Target, a DUF3887 domain-containing protein from Terrisporobacter: MKKLRLLLMITLGCVMLGGCSSNKLSDDFNEEELKTTTKEVIQRLCNEEYDKIKEMSGKELIDAGVTEKIKEVWEPMAKDLGKFHSFDKEAVVGNGDQATVVIISKFENGNVKFTISYNKDMKLTGFYIK

Starting nanobody, numbered sequentially: QLQLVESGGGLVQAGGSMRLSCAASRNVDFYSVGWHRQAPGKQRELVAKIFGDITKYADSVKGRFTISRDNTKNTVYLQMNSLKVEDTAVYYCAARLRTPWNLYWGQGTQVTVSS

Computed backbone of the complex, before any changes:
Amino acid sequence: MKKLRLLLMITLGCVMLGGCSSNKLSDDFNEEELKTTTKEVIQRLCNEEYDKIKEMSGKELIDAGVTEKIKEVWEPMAKDLGKFHSFDKEAVVGNGDQATVVIISKFENGNVKFTISYNKDMKLTGFYIK
Amino acid sequence: QLQLVESGGGLVQAGGSMRLSCAASRNVDFYSVGWHRQAPGKQRELVAKIFGDITKYADSVKGRFTISRDNTKNTVYLQMNSLKVEDTAVYYCAARLRTPWNLYWGQGTQVTVSS
Repeated sequence: MKKLRLLLMITLGCVMLGGCSSNKLSDDFNEEELKTTTKEVIQRLCNEEYDKIKEMSGKELIDAGVTEKIKEVWEPMAKDLGKFHSFDKEAVVGNGDQATVVIISKFENGNVKFTISYNKDMKLTGFYIK
Repeated sequence: QLQLVESGGGLVQAGGSMRLSCAASRNVDFYSVGWHRQAPGKQRELVAKIFGDITKYADSVKGRFTISRDNTKNTVYLQMNSLKVEDTAVYYCAARLRTPWNLYWGQGTQVTVSS
């Protein structure tokens, strides 16, 4: 079964499939905190807790209206995916003074790649679903 | 509202040691905790961070500073050894709660390292 890609709001992230180069993670970040926080964001999305995701979001993401658009993008996609099953591959890369976490998540009917970026205050600055 | 209170700062000679404490005003389960510092005329910088059992240190303090916490006392510590003049700064503790998703800061404690 082939899935159409859905572009969520683009902040400054890479939209290429697996094309981003790794960058050194700033010492301001704890890699385990980044991974755990990203899993909590994904679980909040799966539970349709959009206001809690907005609470975690940085001002630029909120001002761009991305937190309002997450519901419109996710809910049709989630209907086709079925129940959340598990987290799979996880990667953390640095991008200047930000951090980007990529987590592959398995659902009943497919996999989703979540790409979520953070500033040094651990607020979301990027949110991409593929 | 959660309040964080730092203590233990003061004047110390280079090569000396000092222990900072940060106490929470109520029982909380911290998501993550850390220490930051700001020297005169400089930007605030991370010193040490702890998440669960995983610690992270700025390169400038690795091997000299140790962050720890005591969940039974809602207290976070920073043990500072082999202090240098360049460690002179106001030190702030910072803690994040999960619910609400807020970062709380202490008011800071001065650490002055004399040569």

All structures and binding effects described here were computed, and none was measured experimentally.

## Variant 1: K56A, R96N

Binder Lys56 (CDR2) lay against target Asp27 in a salt bridge, and Arg96 (CDR3) hydrogen-bonded to the target Asp121 backbone. K56A with R96N was predicted to strongly disfavor complex formation. No reliable binding orientation emerged. Losing the salt bridge may have contributed, although the substitutions were not separated.

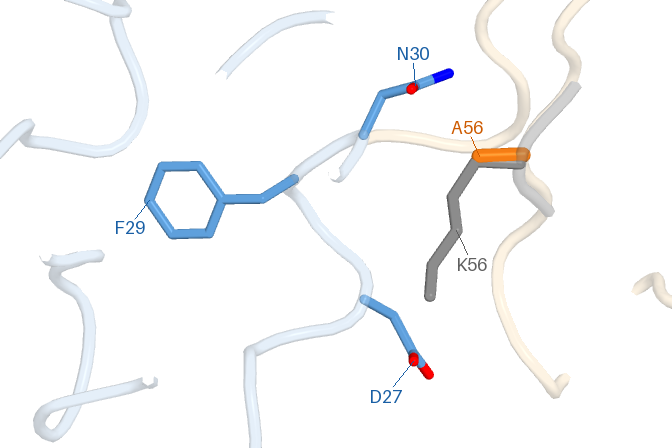
K56A overlaid on the parent pose near target Asp27, Phe29 and Asn30, with the old side chain gray, the new one orange and target residues blue. Here and below, any dashes link polar atoms that lie close in one sampled model; the text follows the consensus of the predictions, so the two can differ.

## Variant 2: V33A, Y57N

Neither binder Val33 (CDR1) nor Tyr57 (CDR2) touched the target consistently. V33A with Y57N was expected to strengthen binding, and both entered the parent sequence. The new residues also stayed off the target. Binder Lys49 exchanged its salt bridge with target Glu33 for a hydrogen bond to the Asp28 backbone, while framework Leu46 lost contact with target Asp28. Any benefit was presumably indirect.

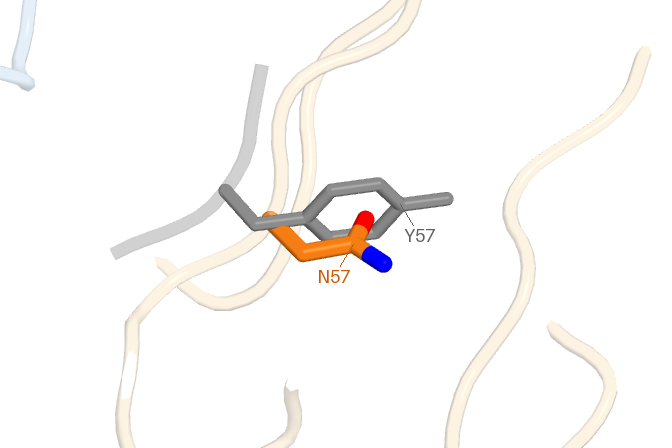
Y57N, with no target residue near enough to show.

## Variant 3: Y31R, P100H

Binder Tyr31 (CDR1) rested on target Glu33 and hydrogen-bonded to the side chain and backbone of Thr37, while binder Pro100 (CDR3) grazed target Glu55. Predicted binding after Y31R and P100H was about unchanged, and the parent was kept. Arg31 hydrogen-bonded to target Thr37 and formed a salt bridge with Glu40, while His100 remained peripheral. Among other shifts, binder Arg98 lost its own bridge to Glu40, suggesting that one arginine merely displaced another.

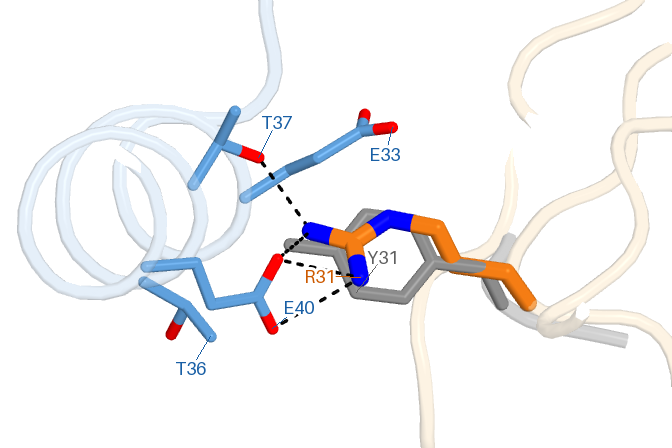
Y31R beside target Glu33, Thr36, Thr37 and Glu40.

## Variant 4: S32D, P100L

Binder Ser32 (CDR1) hydrogen-bonded to target Glu33, and Pro100 skimmed target Glu55. S32D with P100L sharply lowered the modelled affinity. The complex was poorly defined, plausibly because aspartate placed a negative charge beside the Glu33 carboxylate, though leucine may also have contributed.

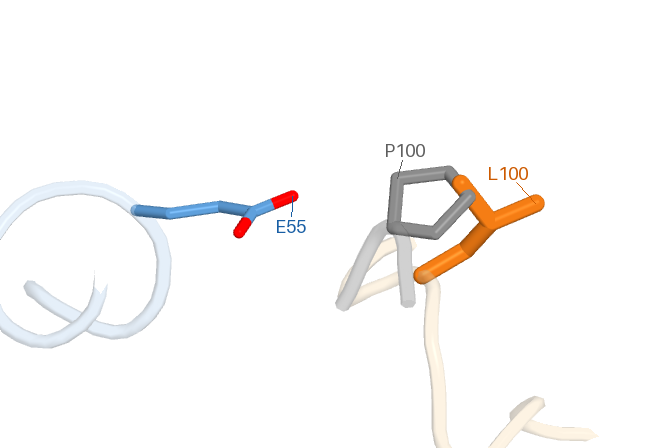
P100L overlaid on the parent pose near target Glu55.

## Variant 5: Y31R, I54P

Binder Tyr31 contacted target Glu33 and Thr37, and Ile54 (CDR2) leaned on target Glu32. Y31R with I54P was predicted to fall far behind the parent sequence. Arg31 again engaged target Thr37 and Glu40, but Pro54 made no lasting contact. Since Y31R had been tolerated in variant 3, the likelier cause was proline, which restricts the backbone and lacks an amide hydrogen.

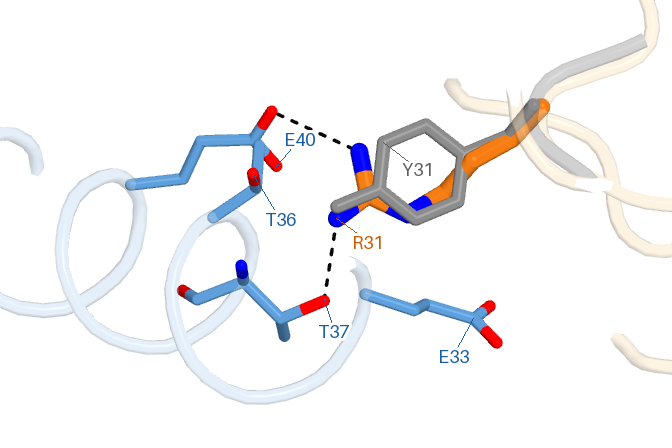
Y31R with target Glu33, Thr36, Thr37 and Glu40.

## Variant 6: Y31F, R98V

Binder Tyr31 hydrogen-bonded to target Thr37, and Arg98 (CDR3) formed a salt bridge with target Glu40. With Y31F and R98V, computed engagement faded markedly. The binder could not be placed reliably, perhaps because neither hydrophobic replacement could supply the polar bonds to this target helix.

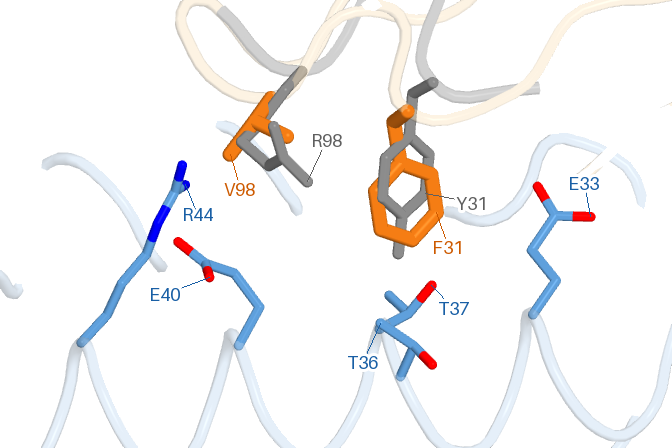
Y31F and R98V near target Glu33, Thr37, Glu40 and Arg44.

## Variant 7: Y31R, G52L

Binder Tyr31 met target Glu33 and Thr37, whereas Gly52 (CDR2) had no regular partner. Y31R with G52L was predicted to disfavor complex formation. Arg31 bridged to target Glu33 and Glu40 and still bonded to Thr37, while Leu52 stayed off the target. These contacts did not explain the decline, although leucine may have suited the loop poorly.

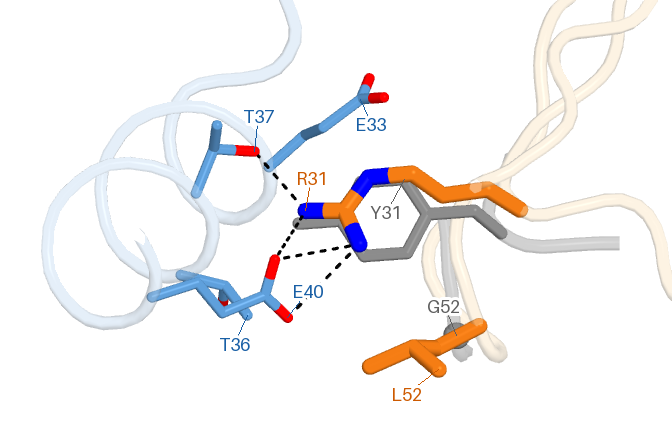
Y31R and G52L with target Glu33, Thr36, Thr37 and Glu40.

## Variant 8: Y31N, S32F

Binder Tyr31 and Ser32 hydrogen-bonded to target Thr37 and Glu33, respectively. Y31N with S32F was expected to weaken binding greatly. No dependable complex was obtained. Asparagine may have been too short to reach Thr37, and phenylalanine put a bulky ring where a hydroxyl had met Glu33.

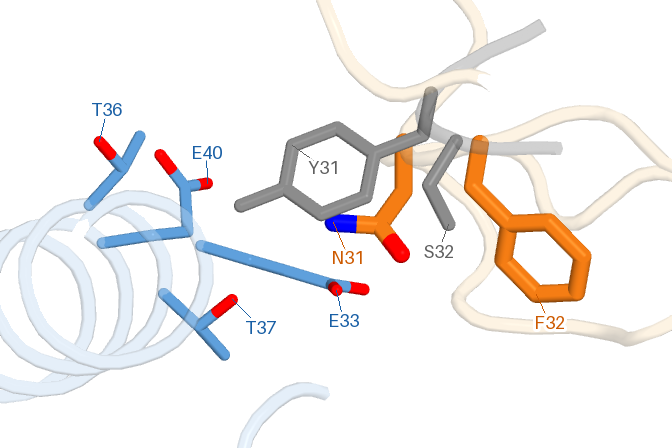
Y31N and S32F beside target Glu33, Thr36, Thr37 and Glu40.

## Variant 9: G52E, I54S

Binder Gly52 lacked a stable contact, and Ile54 rested against target Glu32. Predicted binding after G52E and I54S was improved, and both were carried forward. Ser54 stayed against Glu32 and hydrogen-bonded to target Asn30 through both side chain and backbone, while binder Lys49 regained its bridge to target Glu33. Glu52 found no partner, so serine's fit to this polar patch was the simpler, though unisolated, explanation.

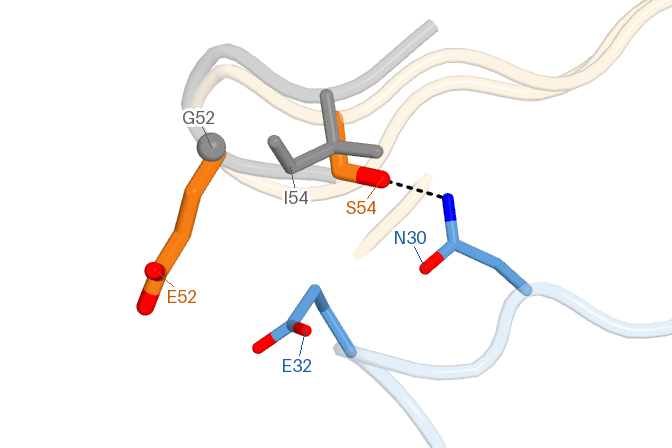
I54S and G52E with target Asn30 and Glu32.

## Variant 10: Y31F, T55N

Binder Tyr31 hydrogen-bonded to target Thr37, and Thr55 (CDR2) brushed target Asn30. Y31F with T55N lowered the modelled affinity. Phe31 lay against target Thr36 and Thr37 without hydrogen bonds, and Asn55 remained marginal, which pointed to the missing tyrosine hydroxyl as the probable cause.

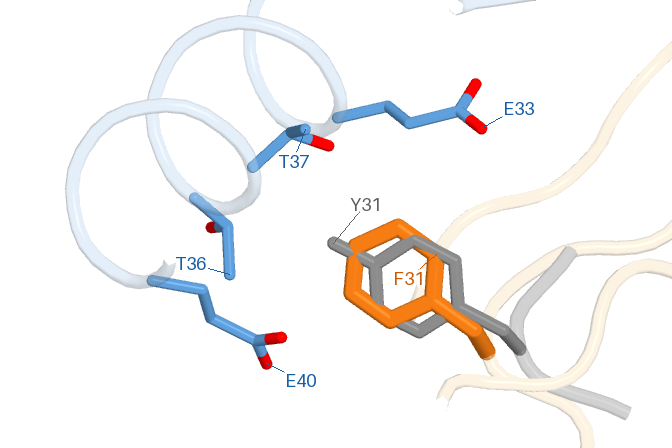
Y31F beside target Glu33, Thr36, Thr37 and Glu40.

## Variant 11: S32G, T55S

Binder Ser32 hydrogen-bonded to target Glu33, and Thr55 only just reached target Asn30. S32G with T55S was predicted to trail the parent sequence. Gly32 scarcely met Glu33, while Ser55 behaved much like threonine. The lost hydrogen bond probably mattered most.

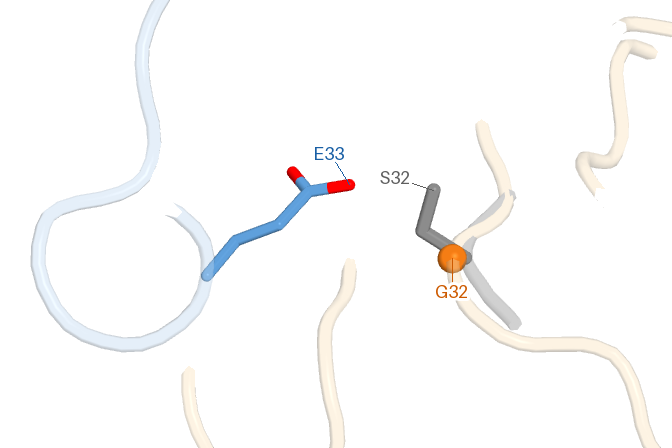
S32G beside target Glu33.

## Variant 12: P100D, W101Y

Binder Pro100 grazed target Glu55. Its CDR3 neighbor Trp101 nestled against target Thr37, Glu55, Met56 and Lys123, with backbone-mediated hydrogen bonds to Glu55, Met122 and Lys123. With P100D and W101Y, computed engagement fell steeply. Tyr101 retained only the packing against Met56, and Asp100 lightly touched Glu55 and Lys123. The smaller ring and repulsion between Asp100 and Glu55 may together have loosened the loop.

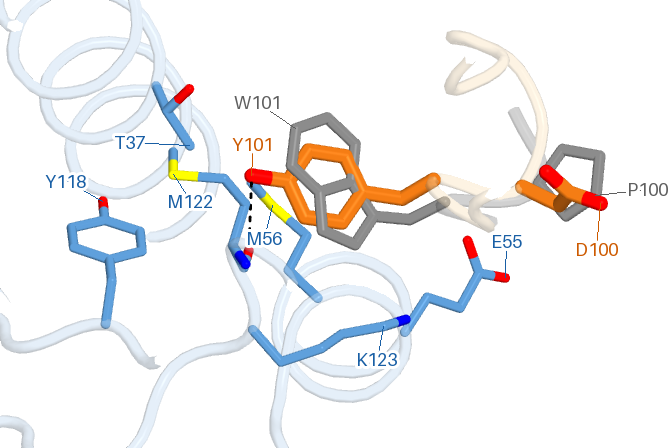
W101Y and P100D near target Thr37, Glu55, Met56, Met122 and Lys123.

## Variant 13: F30I, R96N

Binder Phe30 (CDR1) made no persistent contact, and Arg96 bonded to the target Asp121 backbone. F30I with R96N was predicted to favor complex formation, and both joined the parent sequence. Asn96 kept that bond, and Ile30 stayed off the target. Binder Asn102 gained a hydrogen bond to target Lys123 and binder Leu103 settled against target Asp121, although some contacts were lost, including Trp101's bond to target Glu55. The shorter asparagine may have let CDR3 reseat. Its acceptance here also implicated K56A in variant 1.

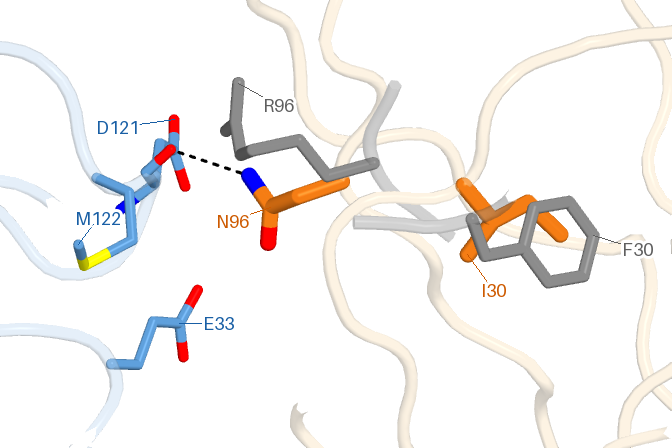
R96N and F30I with target Glu33, Asp121 and Met122.

## Variant 14: R98G, W101Y

Binder Arg98 paired with target Glu40, and Trp101 lay against target Thr37, Met56, Met122 and Lys123. R98G with W101Y was expected to weaken binding severely. No well-defined pose remained, possibly because CDR3 lost a salt bridge and aromatic surface while gaining flexibility.

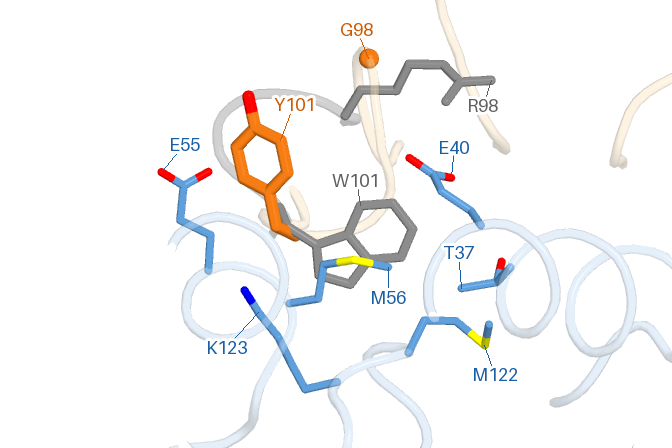
W101Y and R98G near target Thr37, Glu40, Met56, Met122 and Lys123.

## Variant 15: E52R, S54G

Binder Glu52 had no consistent partner, while Ser54 bonded to target Asn30 and rested on Glu32. Predicted binding after E52R and S54G was greatly reduced. The binder's placement became uncertain. Glycine removed the serine hydroxyl and may have slackened CDR2, but an effect of the charge reversal could not be excluded.

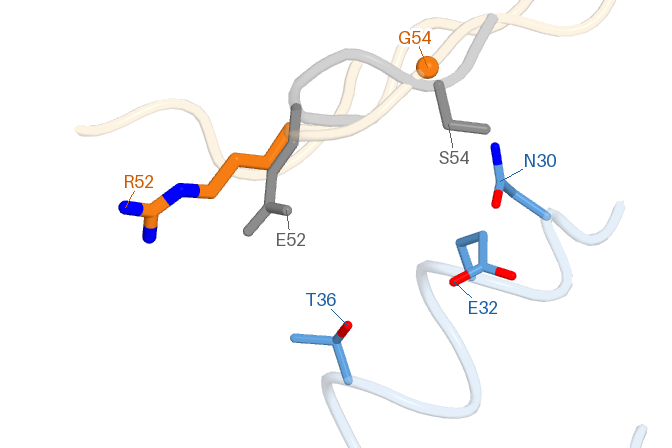
S54G and E52R overlaid on the parent pose near target Asn30, Glu32 and Thr36.

## Variant 16: N96R, W101G

Binder Asn96 bonded to the target Asp121 backbone, and Trp101 covered the patch around target Met56 and Met122. N96R with W101G sharply lowered the modelled affinity. No credible docking emerged. Arg96 had supported a defined complex in earlier parents, so removal of the indole ring was probably the larger cost.

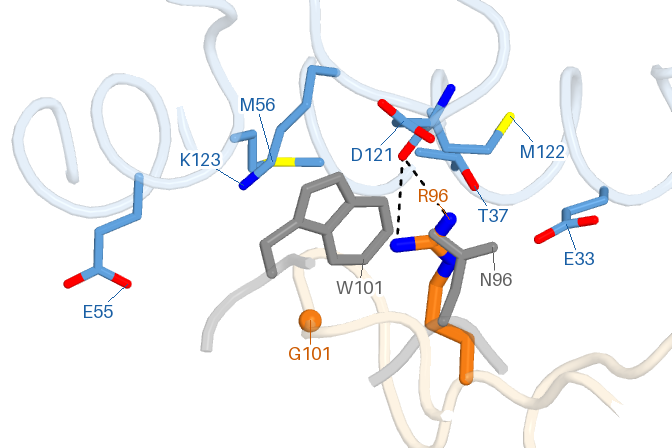
W101G and N96R near target Thr37, Met56, Asp121, Met122 and Lys123.

## Variant 17: Y31K, W101H

Binder Tyr31 contacted target Glu33 and Thr37, and Trp101 spanned target Thr37, Met56, Met122 and Lys123. Y31K with W101H was predicted to finish far behind the parent sequence. Lys31 engaged target Thr37 and Glu40 much as arginine had. His101 touched target Glu55 and Met56 and kept its backbone bond to Lys123, but lost Thr37 and Met122. Its smaller, more polar ring probably filled the site poorly.

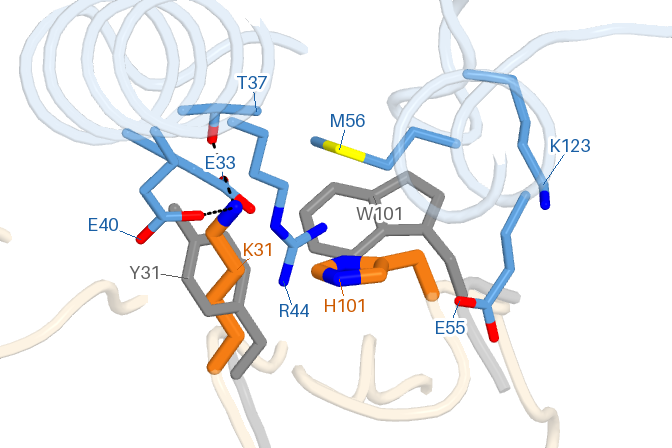
W101H and Y31K near target Thr37, Glu40, Glu55, Met56 and Lys123.

## Variant 18: R98K, W101Y

Binder Arg98 bridged to target Glu40, and Trp101 reached from target Thr37 to Met56, Met122 and Lys123. With R98K and W101Y, computed engagement faded. Lys98 preserved the salt bridge, and Tyr101 kept most of tryptophan's contacts, gaining target Glu55 but losing Thr37. Binder Asn96 also lost its bond to target Asp121, suggesting that even these conservative substitutions disturbed the fit of CDR3.

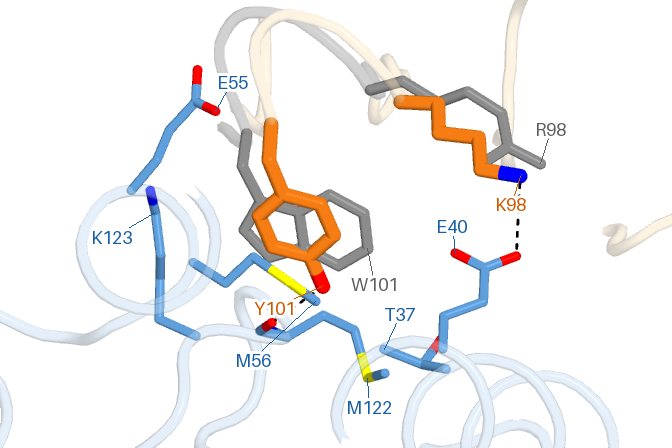
W101Y and R98K near target Thr37, Glu40, Glu55, Met56, Met122 and Lys123.

## Final design and target preferences

Variant 13 was the best overall and was predicted to bind far better than the starting nanobody. It carried F30I, V33A, G52E, I54S, Y57N and R96N.

Final sequence: QLQLVESGGGLVQAGGSMRLSCAASRNVDIYSAGWHRQAPGKQRELVAKIFEDSTKNADSVKGRFTISRDNTKNTVYLQMNSLKVEDTAVYYCAANLRTPWNLYWGQGTQVTVSS

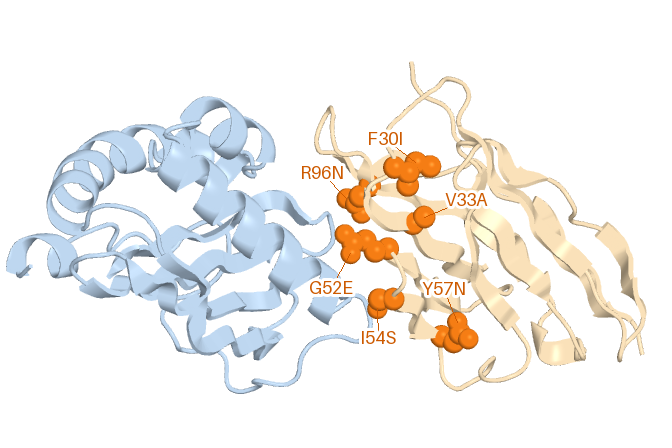
The final complex, with the target pale blue, the binder pale orange and side chains that differ from the start as orange spheres.

The predictions favored a binder that met this acidic surface with well-placed positive charges: Lys56 for target Asp27, Lys49 for target Glu33 and Arg98 for target Glu40. They also favored hydrogen-bonding side chains, with binder Tyr31, Ser32, Ser54 and Asn96 facing target Thr37, Glu33, Asn30 and the Asp121 backbone, respectively. Aromatic packing came from binder Trp101 on target Thr37, Met56, Met122 and Lys123, and from binder Phe51, which was never varied, on target Glu32, Glu33 and Thr36. Binder Asn102 and Leu103 extended the interface to target Lys123 and Asp121.

Because substitutions came in pairs, preferences at single positions remained inferences. On that basis, the predictions argued against shrinking binder Trp101, removing the charge of Lys56 or Arg98, or deleting the hydroxyl of Tyr31 or Ser32. They also disfavored an acidic or bulky residue at binder position 32 and proline or glycine at position 54, while an added positive charge at position 31 brought no evident gain.